Engineer: The site on the antitoxin HicB offers exposed strand backbone beside helices that mix greasy side chains with arginines. How does a 75-residue minibinder satisfy both?

The Bifidobacterium target is: MADESDRYVYRIHWSNDDDGFVATVAELPGLRFIARSSVDALSGLRVLAAERVAAMRSKGQDVPEPFEDRHYSGHIMVRVPPEVHRRLTIEAAEQGVSLNRLVQSRLS

The starting binder is: HSSGLPVEATIESLDPNEPGNILEVIAYDDDIESEERARVPIDPNITLDELVEIIKAILERFYEEFERIRRERQQ

Modelled complex:
Amino acid sequence: MADESDRYVYRIHWSNDDDGFVATVAELPGLRFIARSSVDALSGLRVLAAERVAAMRSKGQDVPEPFEDRHYSGHIMVRVPPEVHRRLTIEAAEQGVSLNRLVQSRLS
Amino acid sequence: HSSGLPVEATIESLDPNEPGNILEVIAYDDDIESEERARVPIDPNITLDELVEIIKAILERFYEEFERIRRERQQ
């Protein structure tokens, strides 16, 4: 499998409290790297993330899949009280769509 | 940062004889052939925005369970 950490969601922000740029990664909560430049913060965090993934693999732990790669097949059923269903169906129709389509669009 | 959650949804009325103001959410994952369901009370005047937020929270919980099952089966 390709190194999943190369395709994780990295964010960098300046922190006055840390007097530096703080890098974080969404798929591995709790990992942080702080540096005086944003490039160094990102580079440092990418190394930490790769090391964390390697450690997880060596322990037989599941490695988080990159958020952009996640695919699920399936269907959801939502049941609501009849009065709620009627009201929301009217609201969807006023917007020119079915209730199913309106809810589906809001969930994605 | 989309979750990649399946977006096919069917919205139905509860049985009119069902007591209370209940939201029922059922999800089935075809790949692992597994089902999750939840029933939660809701305000009868719930807005669409509020309903969607509750459904999202429930689905996130289902999603975590499906991922746990998938990982166990991959060993």

Analyst: Its first two strands hydrogen-bond along the target's backbone, while its helix meets the target's nonpolar side chains. All structures and binding outcomes here are computed predictions, not experimental measurements.

Engineer: In the model, do I to V at position 11 and D to Y at position 30 tighten or loosen the complex?

Analyst: They tighten it, and this variant becomes the parent sequence. In the first strand, V11 keeps isoleucine's packing against target L99 and V103 but loses that against V78 and N100. Loop residue D30 only grazed the target, whereas Y30 lies against its S73, G74 and H75 and pairs backbones with S73. That added surface may help, though neither change is isolated.

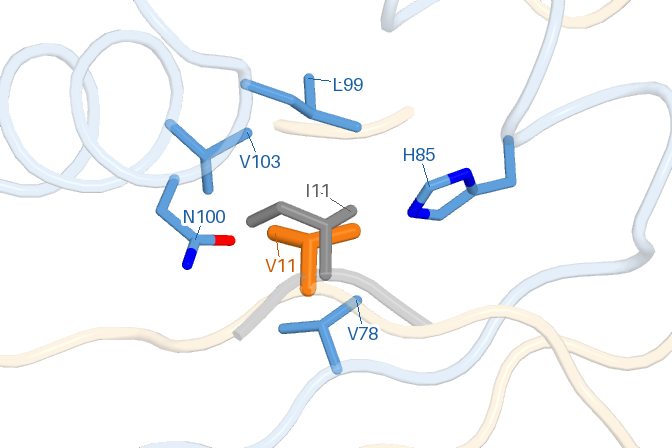
I to V at position 11 near target V78, L99 and V103, with the old side chain gray, the new orange and the target blue. Throughout, dashed lines are the polar contacts of just the one model drawn; the discussion ignores those that don't recur across predictions.

Engineer: Judge V to A at position 11 with L to H at position 14: does predicted binding drop?

Analyst: Yes, it drops. A11 loses target V103 and the backbone hydrogen bond to H85. Just past the strand, H14 still meets target R79, V80 and P81 and adds a hydrogen bond, which may not repay the lost hydrophobic packing.

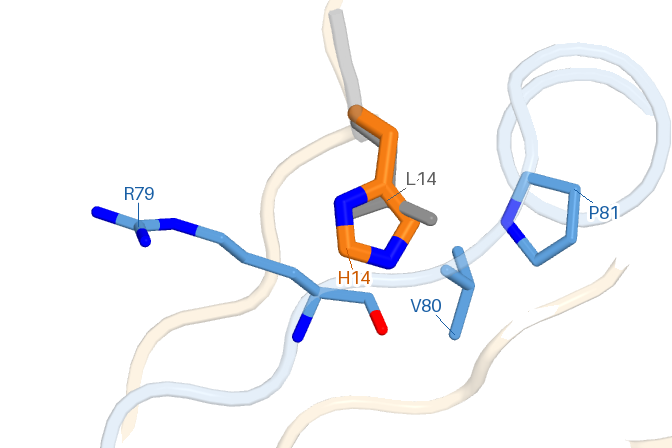
L to H at position 14, beside target R79, V80 and P81.

Engineer: After T to V at position 10, L to P at 14, Y to D at 30 and V to I at 52, how well does it bind?

Analyst: Less well, the model predicts. V10 loses threonine's contacts with target H75 and M77. P14, lacking an amide hydrogen, loses the backbone bond to target V80, and D30 covers less than tyrosine. I52 reaches more of the target helix, but the losses apparently dominate.

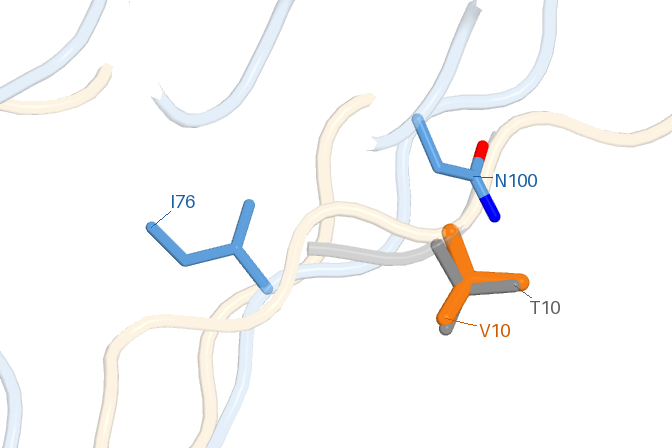
T to V at position 10, near target I76 and N100.

Engineer: Do P to K at position 6, S to V at 13, L to A at 14 and E to L at 24 tighten or loosen the modelled complex?

Analyst: They loosen it greatly, leaving no reliable pose. In the parent sequence, P6 grazes the target, S13 rests on its P82 and H85, and second-strand E24 forms a salt bridge with its R79. Losing that charge and L14's bulk could explain the result.

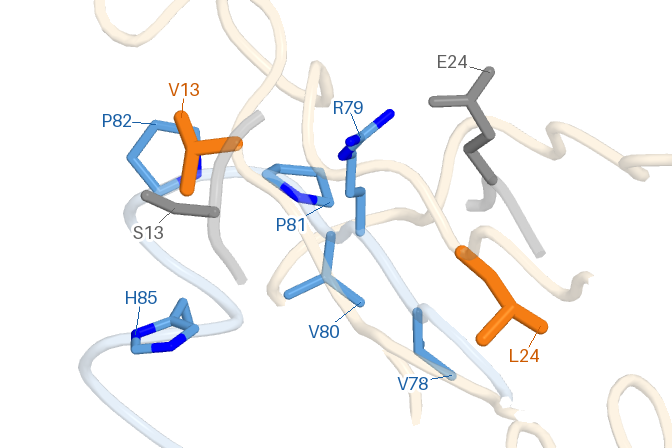
E to L at position 24 and S to V at 13, laid onto the earlier pose near target R79, P82 and H85.

Engineer: Judge G to N at position 4 with K to R at 56: does computed binding drop?

Analyst: No, it holds steady, and the parent sequence stays. Position 4 has no lasting contact either way. On the binder's helix, R56 trades lysine's packing on target L107 for a hydrogen bond to R106's backbone.

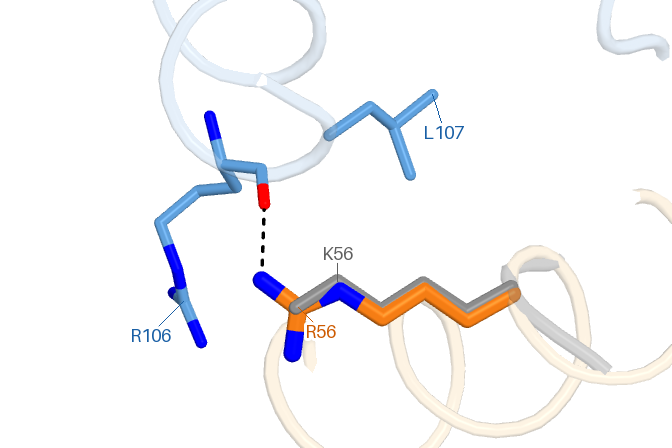
K to R at position 56, beside target R106 and L107.

Engineer: How well does it bind after L to Q at position 14, N to V at 21, V to I at 25 and I to F at 26?

Analyst: Probably less well. Q14 keeps leucine's partners and adds a hydrogen bond, V21 settles against target P81, I25 remains peripheral, and F26 still holds target M77. Elsewhere, the binder's T10 and S13 lose some packing, but the contacts offer no clear cause.

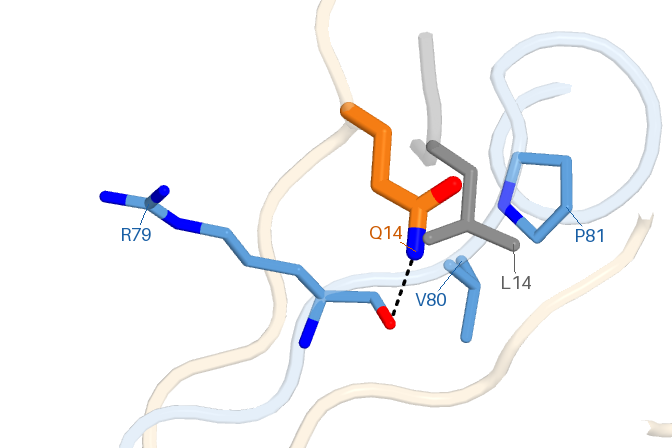
L to Q at position 14, beside target R79, V80 and P81.

Engineer: In the model, do L to K at position 14 and V to G at 52 tighten or loosen the complex?

Analyst: They loosen it sharply. K14 stops packing on target R79 and brings a like charge near it. G52 gives up valine's contact with target R106, and glycine tends to destabilize helices. Either could contribute.

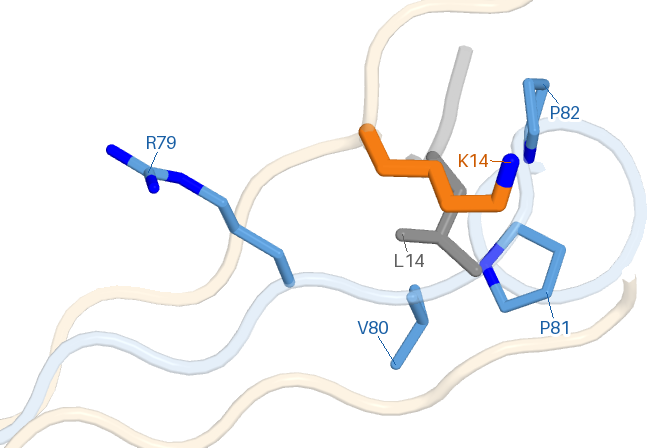
L to K at position 14, near target R79 through P82.

Engineer: Judge S to L at position 3 with T to A at 10: does predicted binding drop?

Analyst: No, it stays level. Position 3 remains unengaged. A10 loses the hydrogen bond to target H75 but keeps M77 and the backbone pairing with I76 and V78, so the hydroxyl looks dispensable.

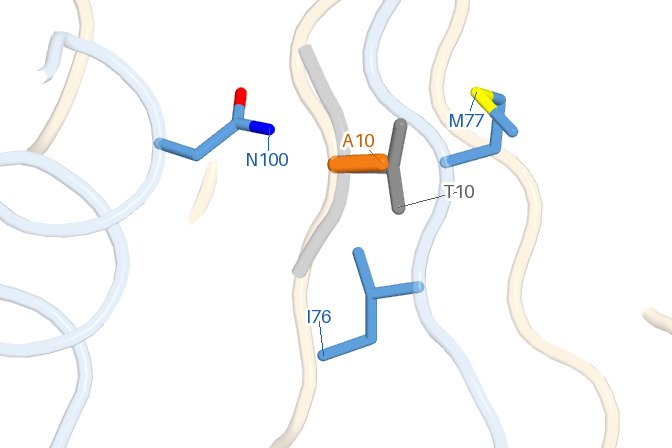
T to A at position 10, near target I76 and M77.

Engineer: After E to D at position 24, Y to F at both 28 and 30, and L to I at 48, how well does it bind?

Analyst: Probably about as well as before. D24 retains the salt bridge to target R79. Both phenylalanines preserve their backbone bonds, suggesting neither hydroxyl is needed. F30 adds target Y72 and helical I48 adds target L88, without evident benefit.

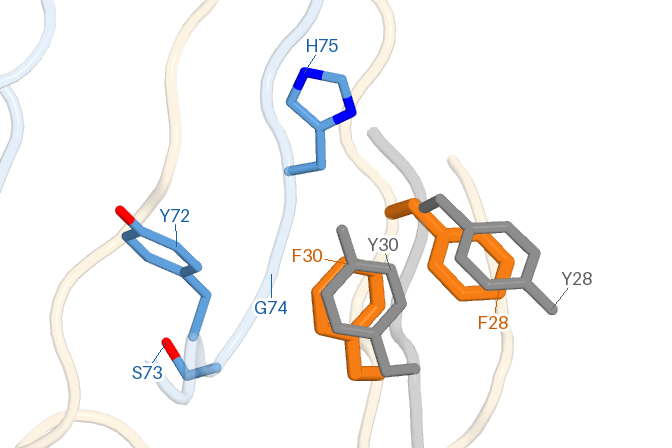
Y to F at positions 28 and 30, along target Y72 through H75.

Engineer: Do G to N at position 4 and A to F at 9 tighten or loosen the modelled complex?

Analyst: Neither. N4 again finds no steady partner. A9 touched only target Q104, while F9 also reaches I76, V78, V103 and L107. However, backbone bonds from position 9 to target Q104 and from 11 to target H85 disappear, perhaps offsetting the ring's packing.

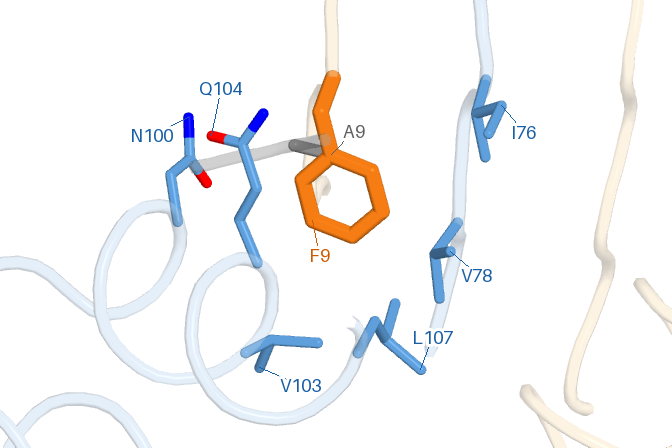
A to F at position 9, among target I76, V78, V103 and L107.

Engineer: Judge E to K at position 8 with N to T at 45: does computed binding drop?

Analyst: No, it holds. K8 keeps target H75 and I76 and adds Y72 and G74. Neither residue at this strand position forms a salt bridge, which may be why reversing the charge is tolerated. Loop position 45 only brushes target R87 either way.

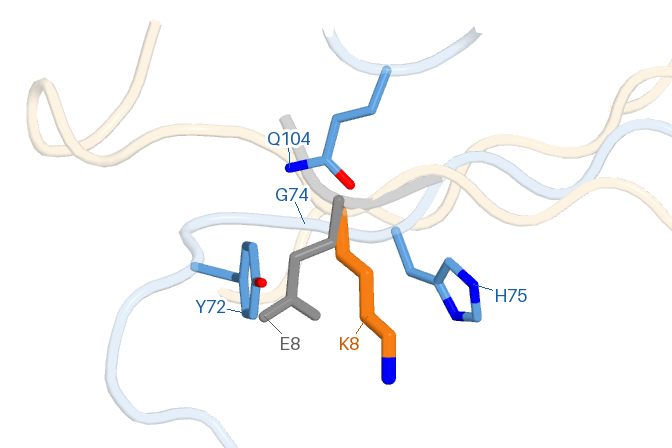
E to K at position 8, near target Y72, G74 and H75.

Engineer: After P to H at position 6 and E to Q at 24, how well does it bind?

Analyst: Far less well in the prediction, with no dependable pose. Glutamine resembles glutamate in shape but cannot form the salt bridge to target R79. Still, both variants that lose their pose also replace P6, whose rigidity could matter despite its slight contact.

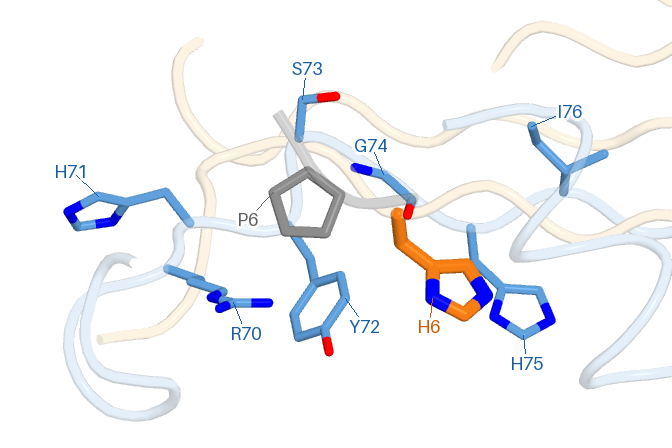
P to H at position 6, laid onto the earlier pose near target R70 through I76.

Engineer: In the model, do V to G at position 7 and E to D at 24 tighten or loosen the complex?

Analyst: Neither; it is about unchanged. In the loop, G7 exchanges packing on target I76 for a backbone bond to G74. D24 again pairs with target R79, suggesting that charge matters more than length.

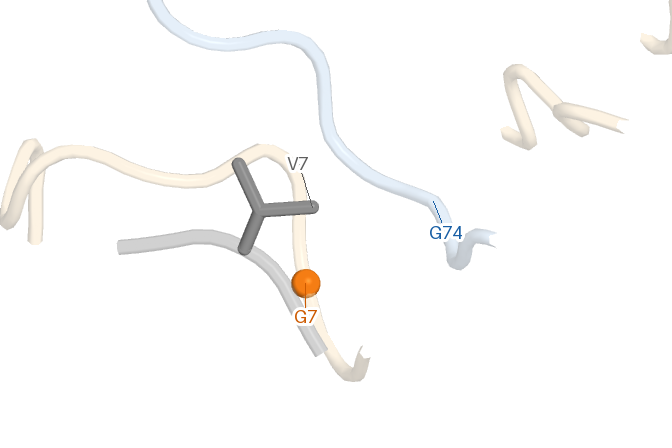
V to G at position 7, beside target G74.

Engineer: Judge E to N at position 24, Y to F at 28, D to Y at 49 and V to M at 52: does predicted binding drop?

Analyst: Yes, it falls. N24 and helical Y49 forfeit the salt bridges to target R79 and R106, respectively, which is the likeliest cause. F28 keeps its backbone bond, and M52's added reach to target V103 and L107 does not rescue the variant.

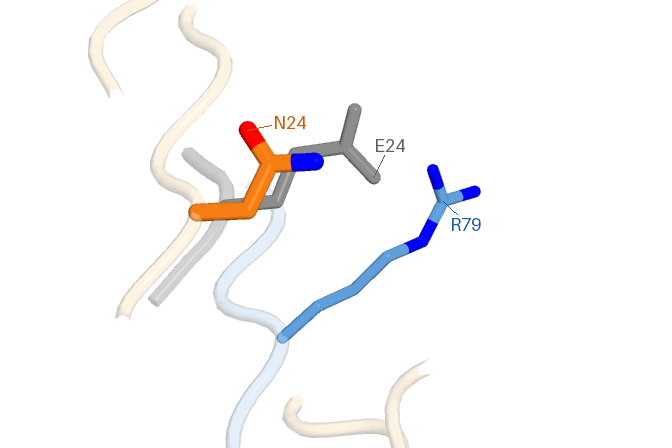
E to N at position 24, facing target R79.

Engineer: After I to L at position 46 and K to Q at 56, how well does it bind?

Analyst: Probably much the same. Loop position 46 bonds to target R87 through its backbone, which leucine preserves. Q56 largely lets go of target L107, so that packing appears minor.

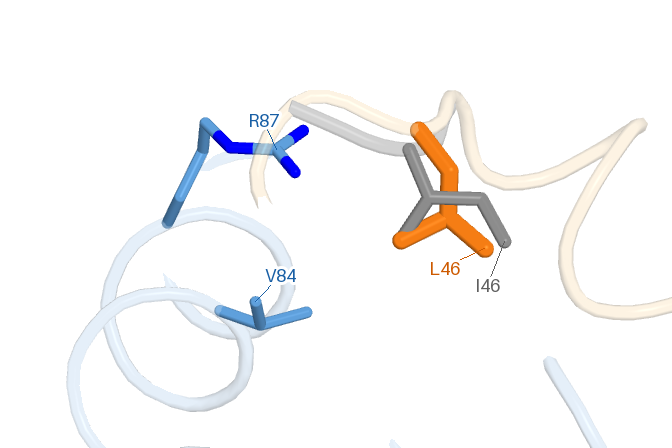
I to L at position 46, near target V84 and R87.

Engineer: Do S to L at position 3, A to F at 9, T to A at 10 and S to P at 13 tighten or loosen the modelled complex?

Analyst: They tighten it, giving a new parent sequence. L3 stays unengaged, A10 keeps its backbone pairing, and F9 spreads over target I76, V78, V103 and L107. This time V11 retains its bond to target H85 and gains V78. P13 rests on target P82 and H85, as serine did, and may stiffen the strand's end. The other three changes appeared in neutral variants, so proline or the combination could be responsible.

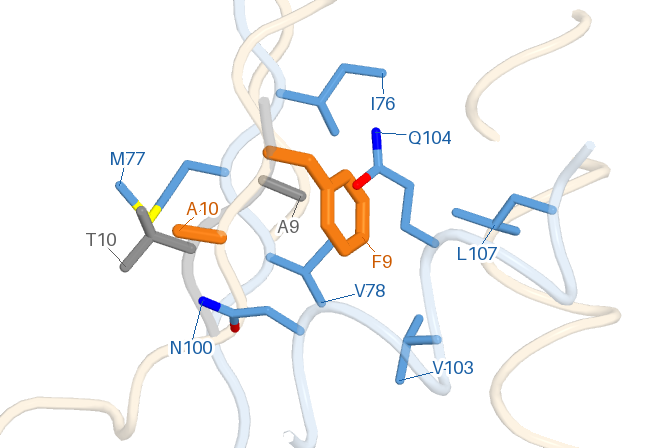
A to F at position 9 and T to A at 10, near target I76, M77, V78 and V103.

Engineer: Judge I to T at position 26 with Y to F at 63: does computed binding drop?

Analyst: No, it is steady. T26 preserves the backbone pairing with target M77, and helical position 63 only skims target I76 with either ring.

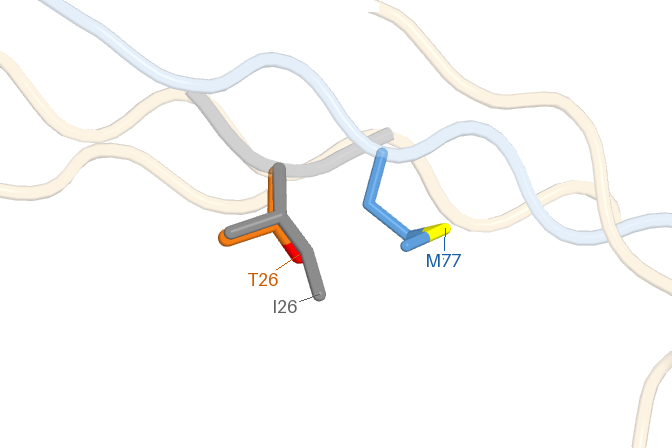
I to T at position 26, beside target M77.

Engineer: After S to P at position 2 and Y to F at 63, how well does it bind?

Analyst: Probably about as well. Neither residue at position 2 holds the target, and F63 again just grazes its I76.

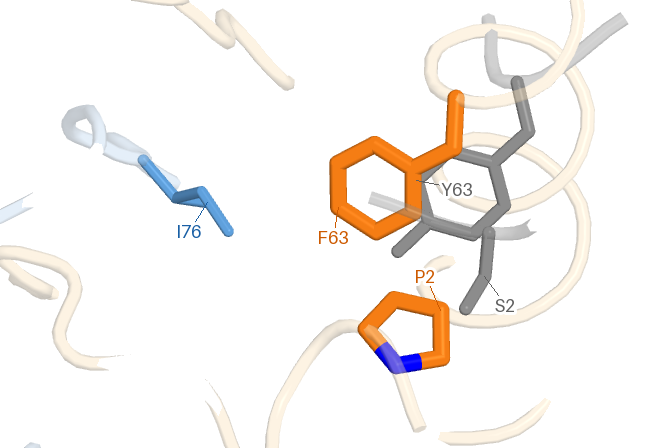
Y to F at position 63 and S to P at 2, with target I76 shown.

Engineer: Which design comes out best?

Analyst: The current parent sequence, with L3, F9, A10, V11, P13 and Y30, has a confidently modelled interface and is predicted to bind better than the start: HSLGLPVEFAVEPLDPNEPGNILEVIAYDYDIESEERARVPIDPNITLDELVEIIKAILERFYEEFERIRRERQQ

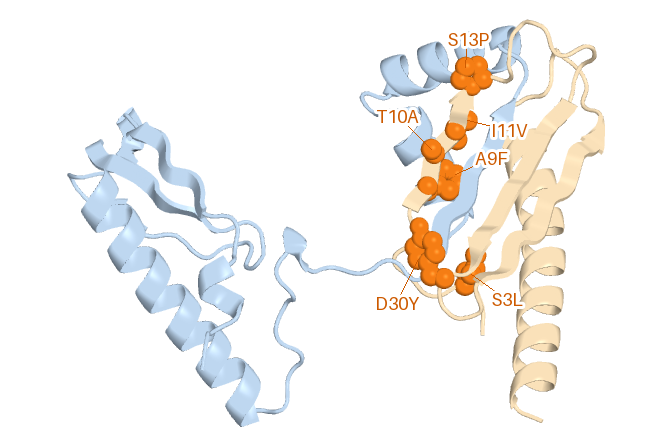
The final complex, target pale blue and binder pale orange, with changed side chains as orange spheres.

Engineer: What does this target want from a binder?

Analyst: The predictions favor backbone pairing from binder positions 8, 10, 12, 14, 24, 26, 28 and 30 along target S73 through V80. They favor nonpolar F9 and V11 against target V78 and V103, A10 and P13 in combination with them, and an aromatic at 30. Acids at binder positions 12, 24 and 49 meet target R79 and R106, with either E or D serving at 24.

They argue against neutralizing position 24 or replacing P6, L14 or V52, since every variant doing so fares worse, although always alongside other changes. Side chains at binder positions 8, 56 and 63 look more forgiving, and extra contacts alone do not ensure a better prediction.